# Reading a minibinder's interface with an IS30 family transposase

A phenylalanine on a β-strand marks this site on an IS30 family transposase from Lactobacillales. Its side chain meets a helix of an 88-residue minibinder, while its backbone hydrogen-bonds to the binder's.

Target sequence: MDQRCPDVLSREEFGHWELDLVIGKKTKGEPCLITLVERKTRKFLTKKTWKWDADSIVKSVKKVILKEGQACFKTLTTDNGSEFSKLSQLEYALKDLEVFFAHA

Starting binder: ESYFTINFTPENANAEEVLEFLKEAFDSGDENIMVAALLNVKEYFKRGKDGDSKLFRQVLDIMKEFQKKYPDLFGKPDSNVVFYFDDD

Backbone model:
Amino acid sequence: MDQRCPDVLSREEFGHWELDLVIGKKTKGEPCLITLVERKTRKFLTKKTWKWDADSIVKSVKKVILKEGQACFKTLTTDNGSEFSKLSQLEYALKDLEVFFAHA
Amino acid sequence: ESYFTINFTPENANAEEVLEFLKEAFDSGDENIMVAALLNVKEYFKRGKDGDSKLFRQVLDIMKEFQKKYPDLFGKPDSNVVFYFDDD
Repeated sequence: MDQRCPDVLSREEFGHWELDLVIGKKTKGEPCLITLVERKTRKFLTKKTWKWDADSIVKSVKKVILKEGQACFKTLTTDNGSEFSKLSQLEYALKDLEVFFAHA
Repeated sequence: ESYFTINFTPENANAEEVLEFLKEAFDSGDENIMVAALLNVKEYFKRGKDGDSKLFRQVLDIMKEFQKKYPDLFGKPDSNVVFYFDDD
């Protein structure tokens, strides 16, 4: 599939994303916003979702990565929030992707 | 002065300021201004402010409204700002 990332940047420079979850209120039934910001270009991806449990977050992030093109994602960095506790499963499901957890 | 650093302080913004800031940034049509606004709004909610779900929903509604208003600007592969709002 076609890449949705810049062709002119070196592969080493592009593909490093910061993953965040934005929540207005931590209650069931409230929407949340998954954000992915590419470190070099600042490309800003968002996905609205109604579920922010760890399993749902993995599914939602995987969906965004597949829509953008897997080759556009080399690393994901996120905090140690419980909602990201299963995110490393993406390394198994999506080859050549590395997930890092920042210490706050 | 720039929207990114001086005109919007996530720590001190009230609800009306957040909404107006976001609308102005999107109406500019400038992707750099839009990204800066989104980063600041993201930081506003990441400060751990629990309980402002009305404002958050209004922010999401504004984002969806602008995506519908400017489909060639948002949601295309060449855009530097992409909203995946597929449950509506």

That residue is the target's F44. All structures and mutation effects here are computed, not measured. Mutations are always in the binder, and each mutant is compared with the parent, the best design so far.

## 1. F56L

In binder helix 3, F56 rests against target V22, G24, P31, C32 and L33. How does leucine fare there?

The mutant outperforms the parent in silico and replaces it. L56 touches just target V22 and I23, so the benefit may lie in a better fit for the smaller hydrophobic side chain.

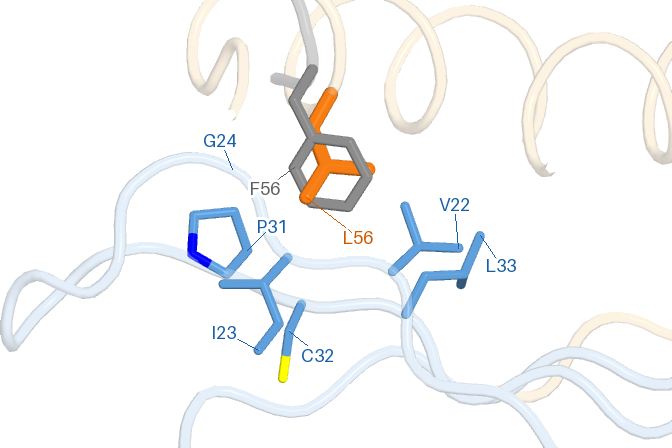
F56L, old side chain gray and new orange, with target V22, I23, G24 and P31–L33 in blue. In every panel, a dashed line is a polar contact in that particular model; the discussion ignores those that don't recur across predictions.

## 2. D50Y/N80E/Y84E

Binder D50 grazes target G24, N80 contacts K43 and F44, and Y84 lies against T46, K47, V64 and K67 while hydrogen-bonding to E68. What if all three change?

In silico, this mutant underperforms badly. Y50 has no lasting contact, and E80 leaves K43. E84 keeps its backbone pairing and forms a salt bridge with K47. Losing the tyrosine's packing is a plausible cause, though not an isolated one.

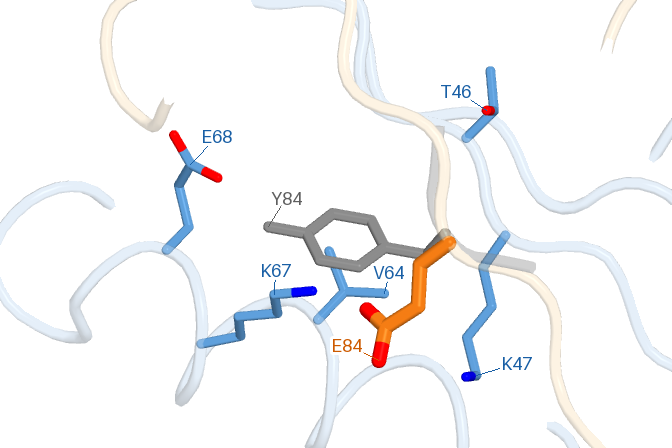
Y84E with target T46, K47, V64, K67 and E68.

## 3. L38F

L38, in binder helix 2, leans on target F44. What does an aromatic ring do here?

The mutant underperforms the parent by a wide margin in silico. F38 still meets F44, but the rigid ring may fit this space poorly.

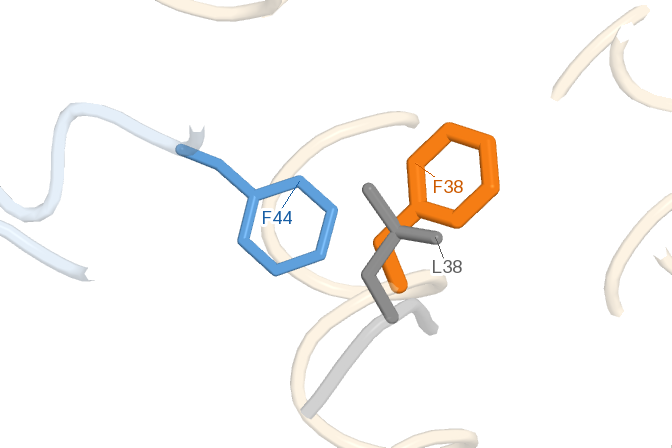
L38F beside target F44.

## 4. S53N/L60I/N80R

Binder S53 touches target K25, L60 touches P31 and K48, and N80 contacts K43 and F44. How does this combination compare?

It outperforms in silico and becomes the parent. N53 reaches target G24 and E30 and hydrogen-bonds to the K25 backbone, I60 adds L33, and R80 bonds to the T41 backbone. Any of these could contribute.

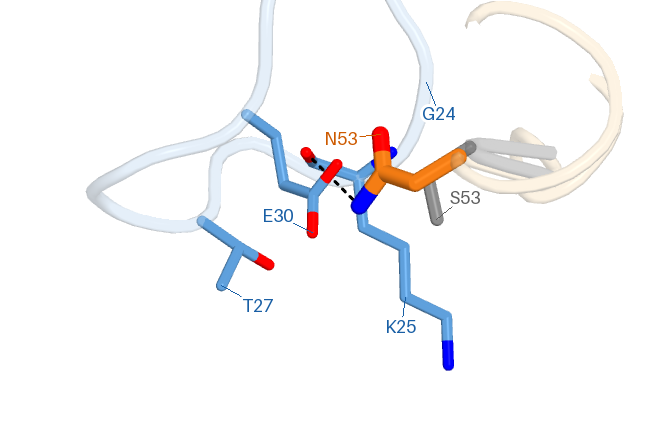
S53N with target G24, K25, T27 and E30.

## 5. L39M

L39, in binder helix 2, covers target V37 and F44. Does methionine change anything?

The computed result is about level, so the parent stays. M39 covers the same pair, apparently an equivalent hydrophobic partner.

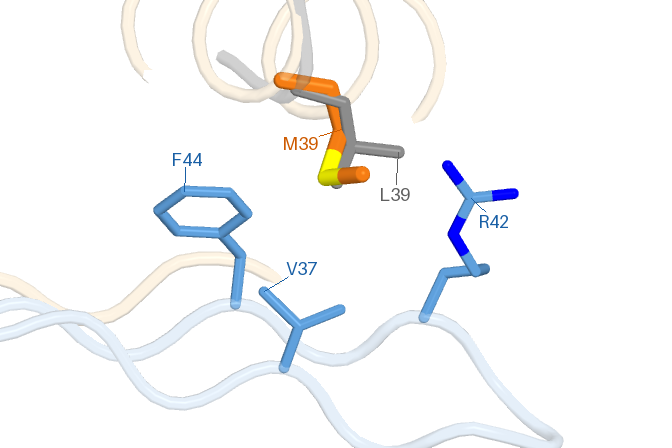
L39M with target V37, R42 and F44.

## 6. L39H/I60Q/R80M

Binder L39 meets target V37 and F44, I60 meets P31, L33 and K48, and R80 bonds to the T41 and F44 backbones. What follows from replacing them together?

The mutant severely underperforms in silico. H39 keeps its partners, Q60 trades P31 for a hydrogen bond to the C32 backbone, and M80 trades the T41 bond for contact with R42. Burying polar groups may be costly, but no single mutation can be blamed.

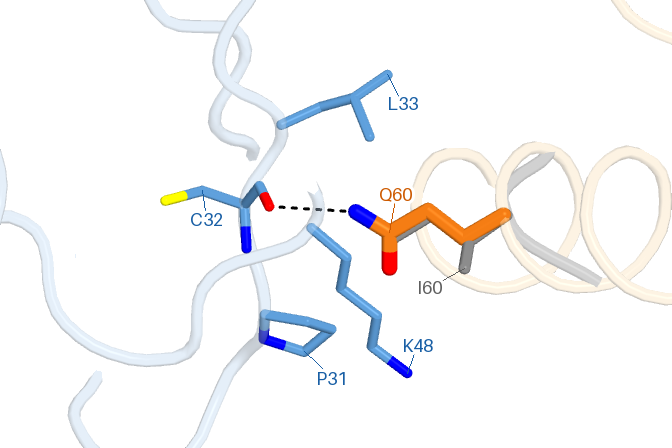
I60Q with target P31, C32, L33 and K48.

## 7. F83Q

On the binder's strand, F83 sits against target T46. How does glutamine compare?

It roughly matches the parent in silico and is not kept. Q83 only brushes T46, suggesting that the ring's contact is dispensable.

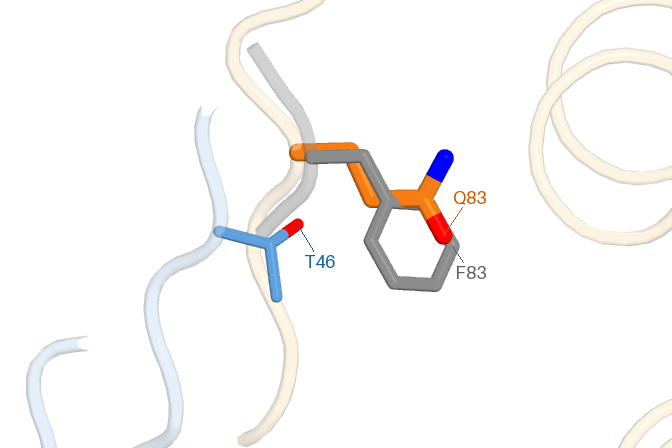
F83Q beside target T46.

## 8. K64E

K64, in binder helix 3, lies near another positive charge, target K48. What does reversing the binder's charge do?

The prediction hardly moves, and the parent remains. E64 does form a salt bridge with K48, but the cost of shedding water may offset the attraction.

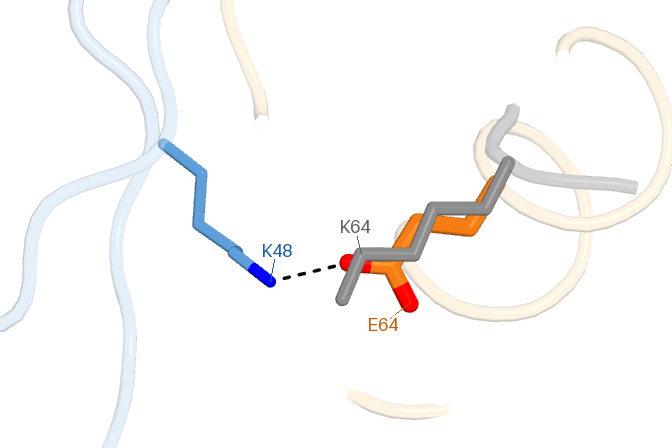
K64E beside target K48.

## 9. F83H

Binder F83 still contacts target T46. What happens with histidine?

This mutant underperforms in silico, although H83 hydrogen-bonds to T46 and touches K47. Since glutamine is tolerated with less contact, the contacts do not explain the result.

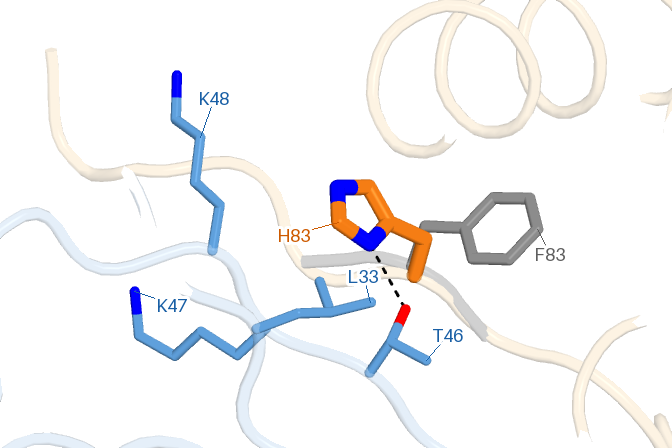
F83H with target L33, T46, K47 and K48.

## 10. Y84K

From the binder's strand, Y84 spans target K47, V64, K67 and E68, hydrogen-bonding to the last. How does lysine fare?

Lysine underperforms tyrosine in silico. K84 retains the backbone pairing and makes a salt bridge with E68, but loses K67. A broad ring probably fills this surface better than a slender chain.

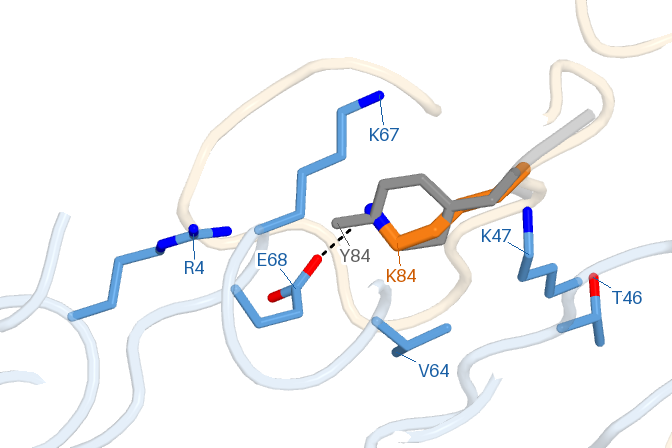
Y84K with target K47, V64, K67 and E68.

## 11. L38S

Binder L38 presses against target F44. What comes of a small polar replacement?

The mutant greatly underperforms in silico. S38 makes no consistent contact, and the binder docks differently. Together with L38F, this suggests that the position needs hydrophobic bulk of a suitable shape.

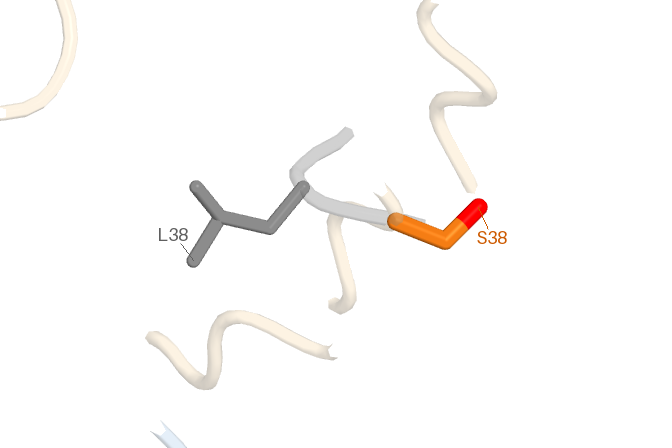
L38S, with the parent overlaid on the new pose.

## 12. K42R

K42, in binder helix 2, touches target V22 and forms a salt bridge with D20. Does arginine behave differently?

The two are about even in silico, so lysine stays. R42 still touches both residues and loses the salt bridge, perhaps compensating with its new hydrogen bond to T35.

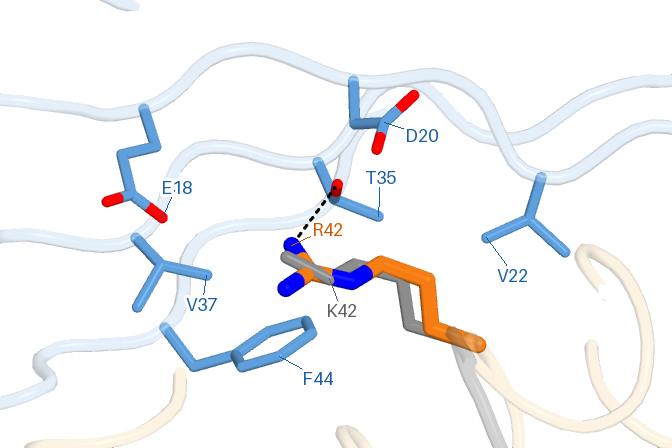
K42R with target D20, V22 and T35.

## 13. G51D

In a binder loop, G51 skims target G24 and K25. What does adding an acidic side chain do?

Little changes in the prediction, and the parent stands. D51 finds no steady partner, so this position probably contributes little.

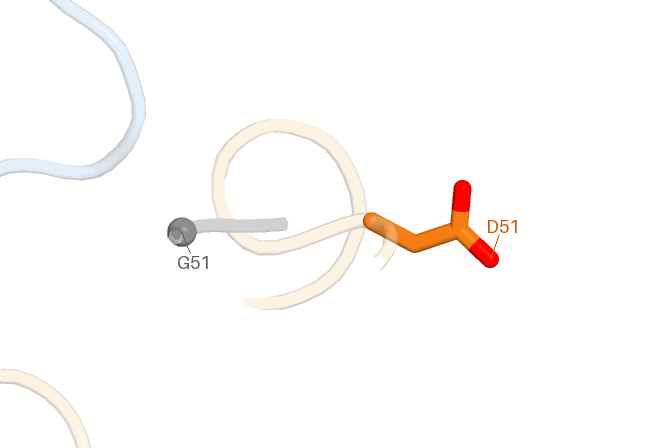
G51D, with the parent superimposed on the new pose.

## 14. L39N

Binder L39 lies over target V37 and F44. How does polar asparagine fare?

The mutant roughly ties in silico and is set aside. N39 scarcely reaches F44, but binder V35 now meets it, and binder F45 gains target I23 and G24. These neighbors may compensate.

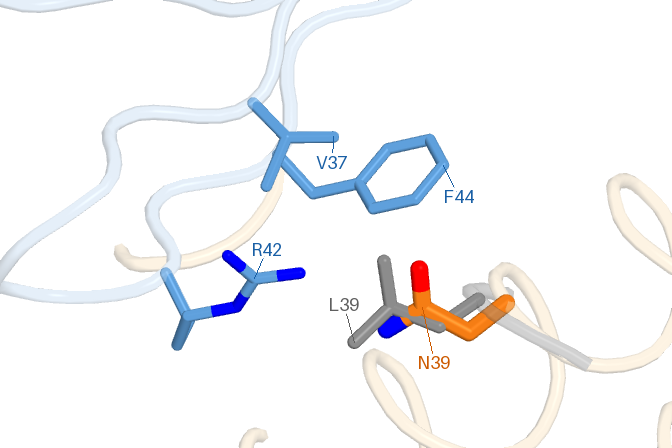
L39N with target V37, R42 and F44.

## 15. K42I/I60L/V82E

Binder K42 contacts target D20 and V22, I60 contacts P31, L33 and K48, and V82 rests on L45. What is the joint effect of changing them?

The combination underperforms in silico. I42 loses the D20 salt bridge while touching V22, T35 and F44, and L60 keeps the same partners. E82 pairs with target R4 but approaches negatively charged E68. That repulsion may matter, though the mutations cannot be separated.

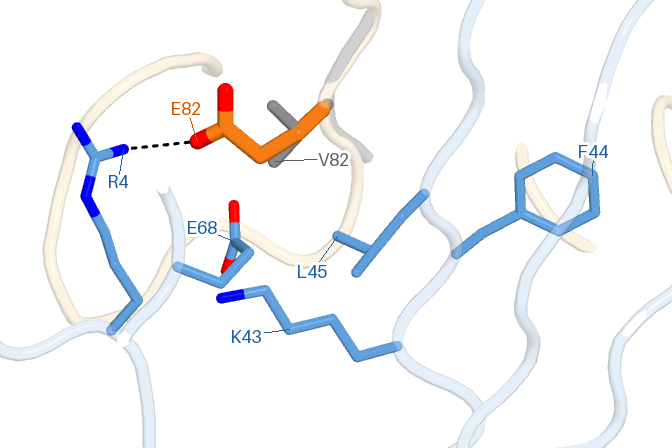
V82E with target R4, L45 and E68.

## 16. L38M/P77D/V81I

Binder L38 contacts target F44, V81 just brushes it, and P77 grazes R4 and K43. How does this trio do?

It performs much like the parent in silico and is not carried forward. M38 and I81 both meet F44, and D77 meets R4. Flexible, hydrophobic methionine seems able to replace leucine, at least in this company.

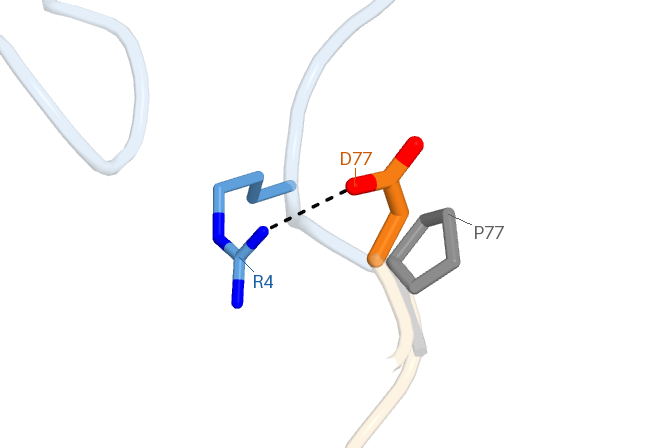
P77D beside target R4.

## 17. L56T

Binder L56 nestles against target V22, I23 and L33. What does threonine do there?

In silico, the mutant underperforms heavily. T56 hydrogen-bonds to the target's G24 backbone but gives up the hydrophobic packing, probably because it is too short and polar.

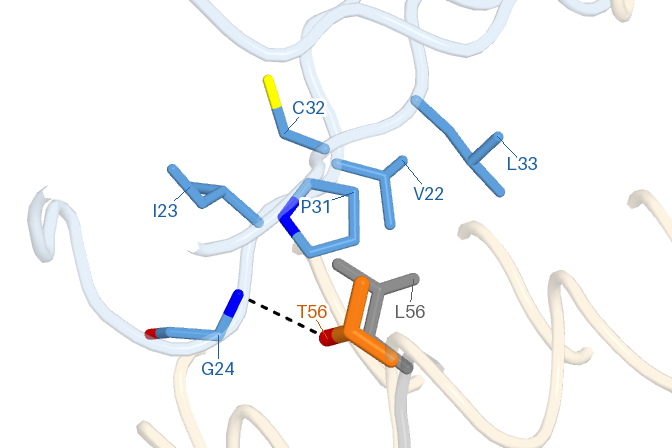
L56T with target V22, I23, G24 and L33.

## What this target wants

The best design overall is mutant 4, which carries S53N/F56L/L60I/N80R. It outperforms the starting binder in silico, with a confidently predicted interface.

Final binder: ESYFTINFTPENANAEEVLEFLKEAFDSGDENIMVAALLNVKEYFKRGKDGDNKLLRQVIDIMKEFQKKYPDLFGKPDSRVVFYFDDD

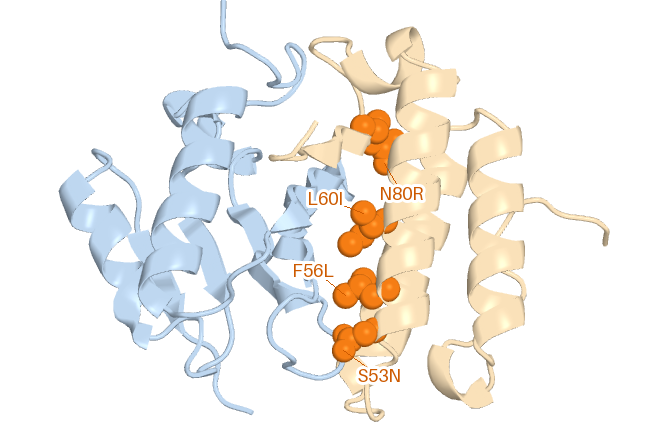
The final complex, target pale blue and binder pale orange, with mutated side chains as orange spheres.

The predictions favor medium-sized aliphatic side chains at binder position 38, against target F44, and position 56, against V22, I23 and L33. Leucine suits both, while phenylalanine and small polar residues fare worse. They also favor a binder strand that pairs with the target backbone from F44 to K48, with valine at 82 and tyrosine at 84 reaching target V64, K67 and E68.

Binder N53, I60 and R80 are favored as a group, supplying hydrogen bonds to the target backbone and packing against L33. Position 42 accepts lysine or arginine near target D20. Positions 39, 51 and 64 tolerate the single mutations tried, and 83 accepts glutamine but fares worse with histidine. Above all, the predictions argue against giving up the packing at 56 or 84 for a new hydrogen bond or salt bridge.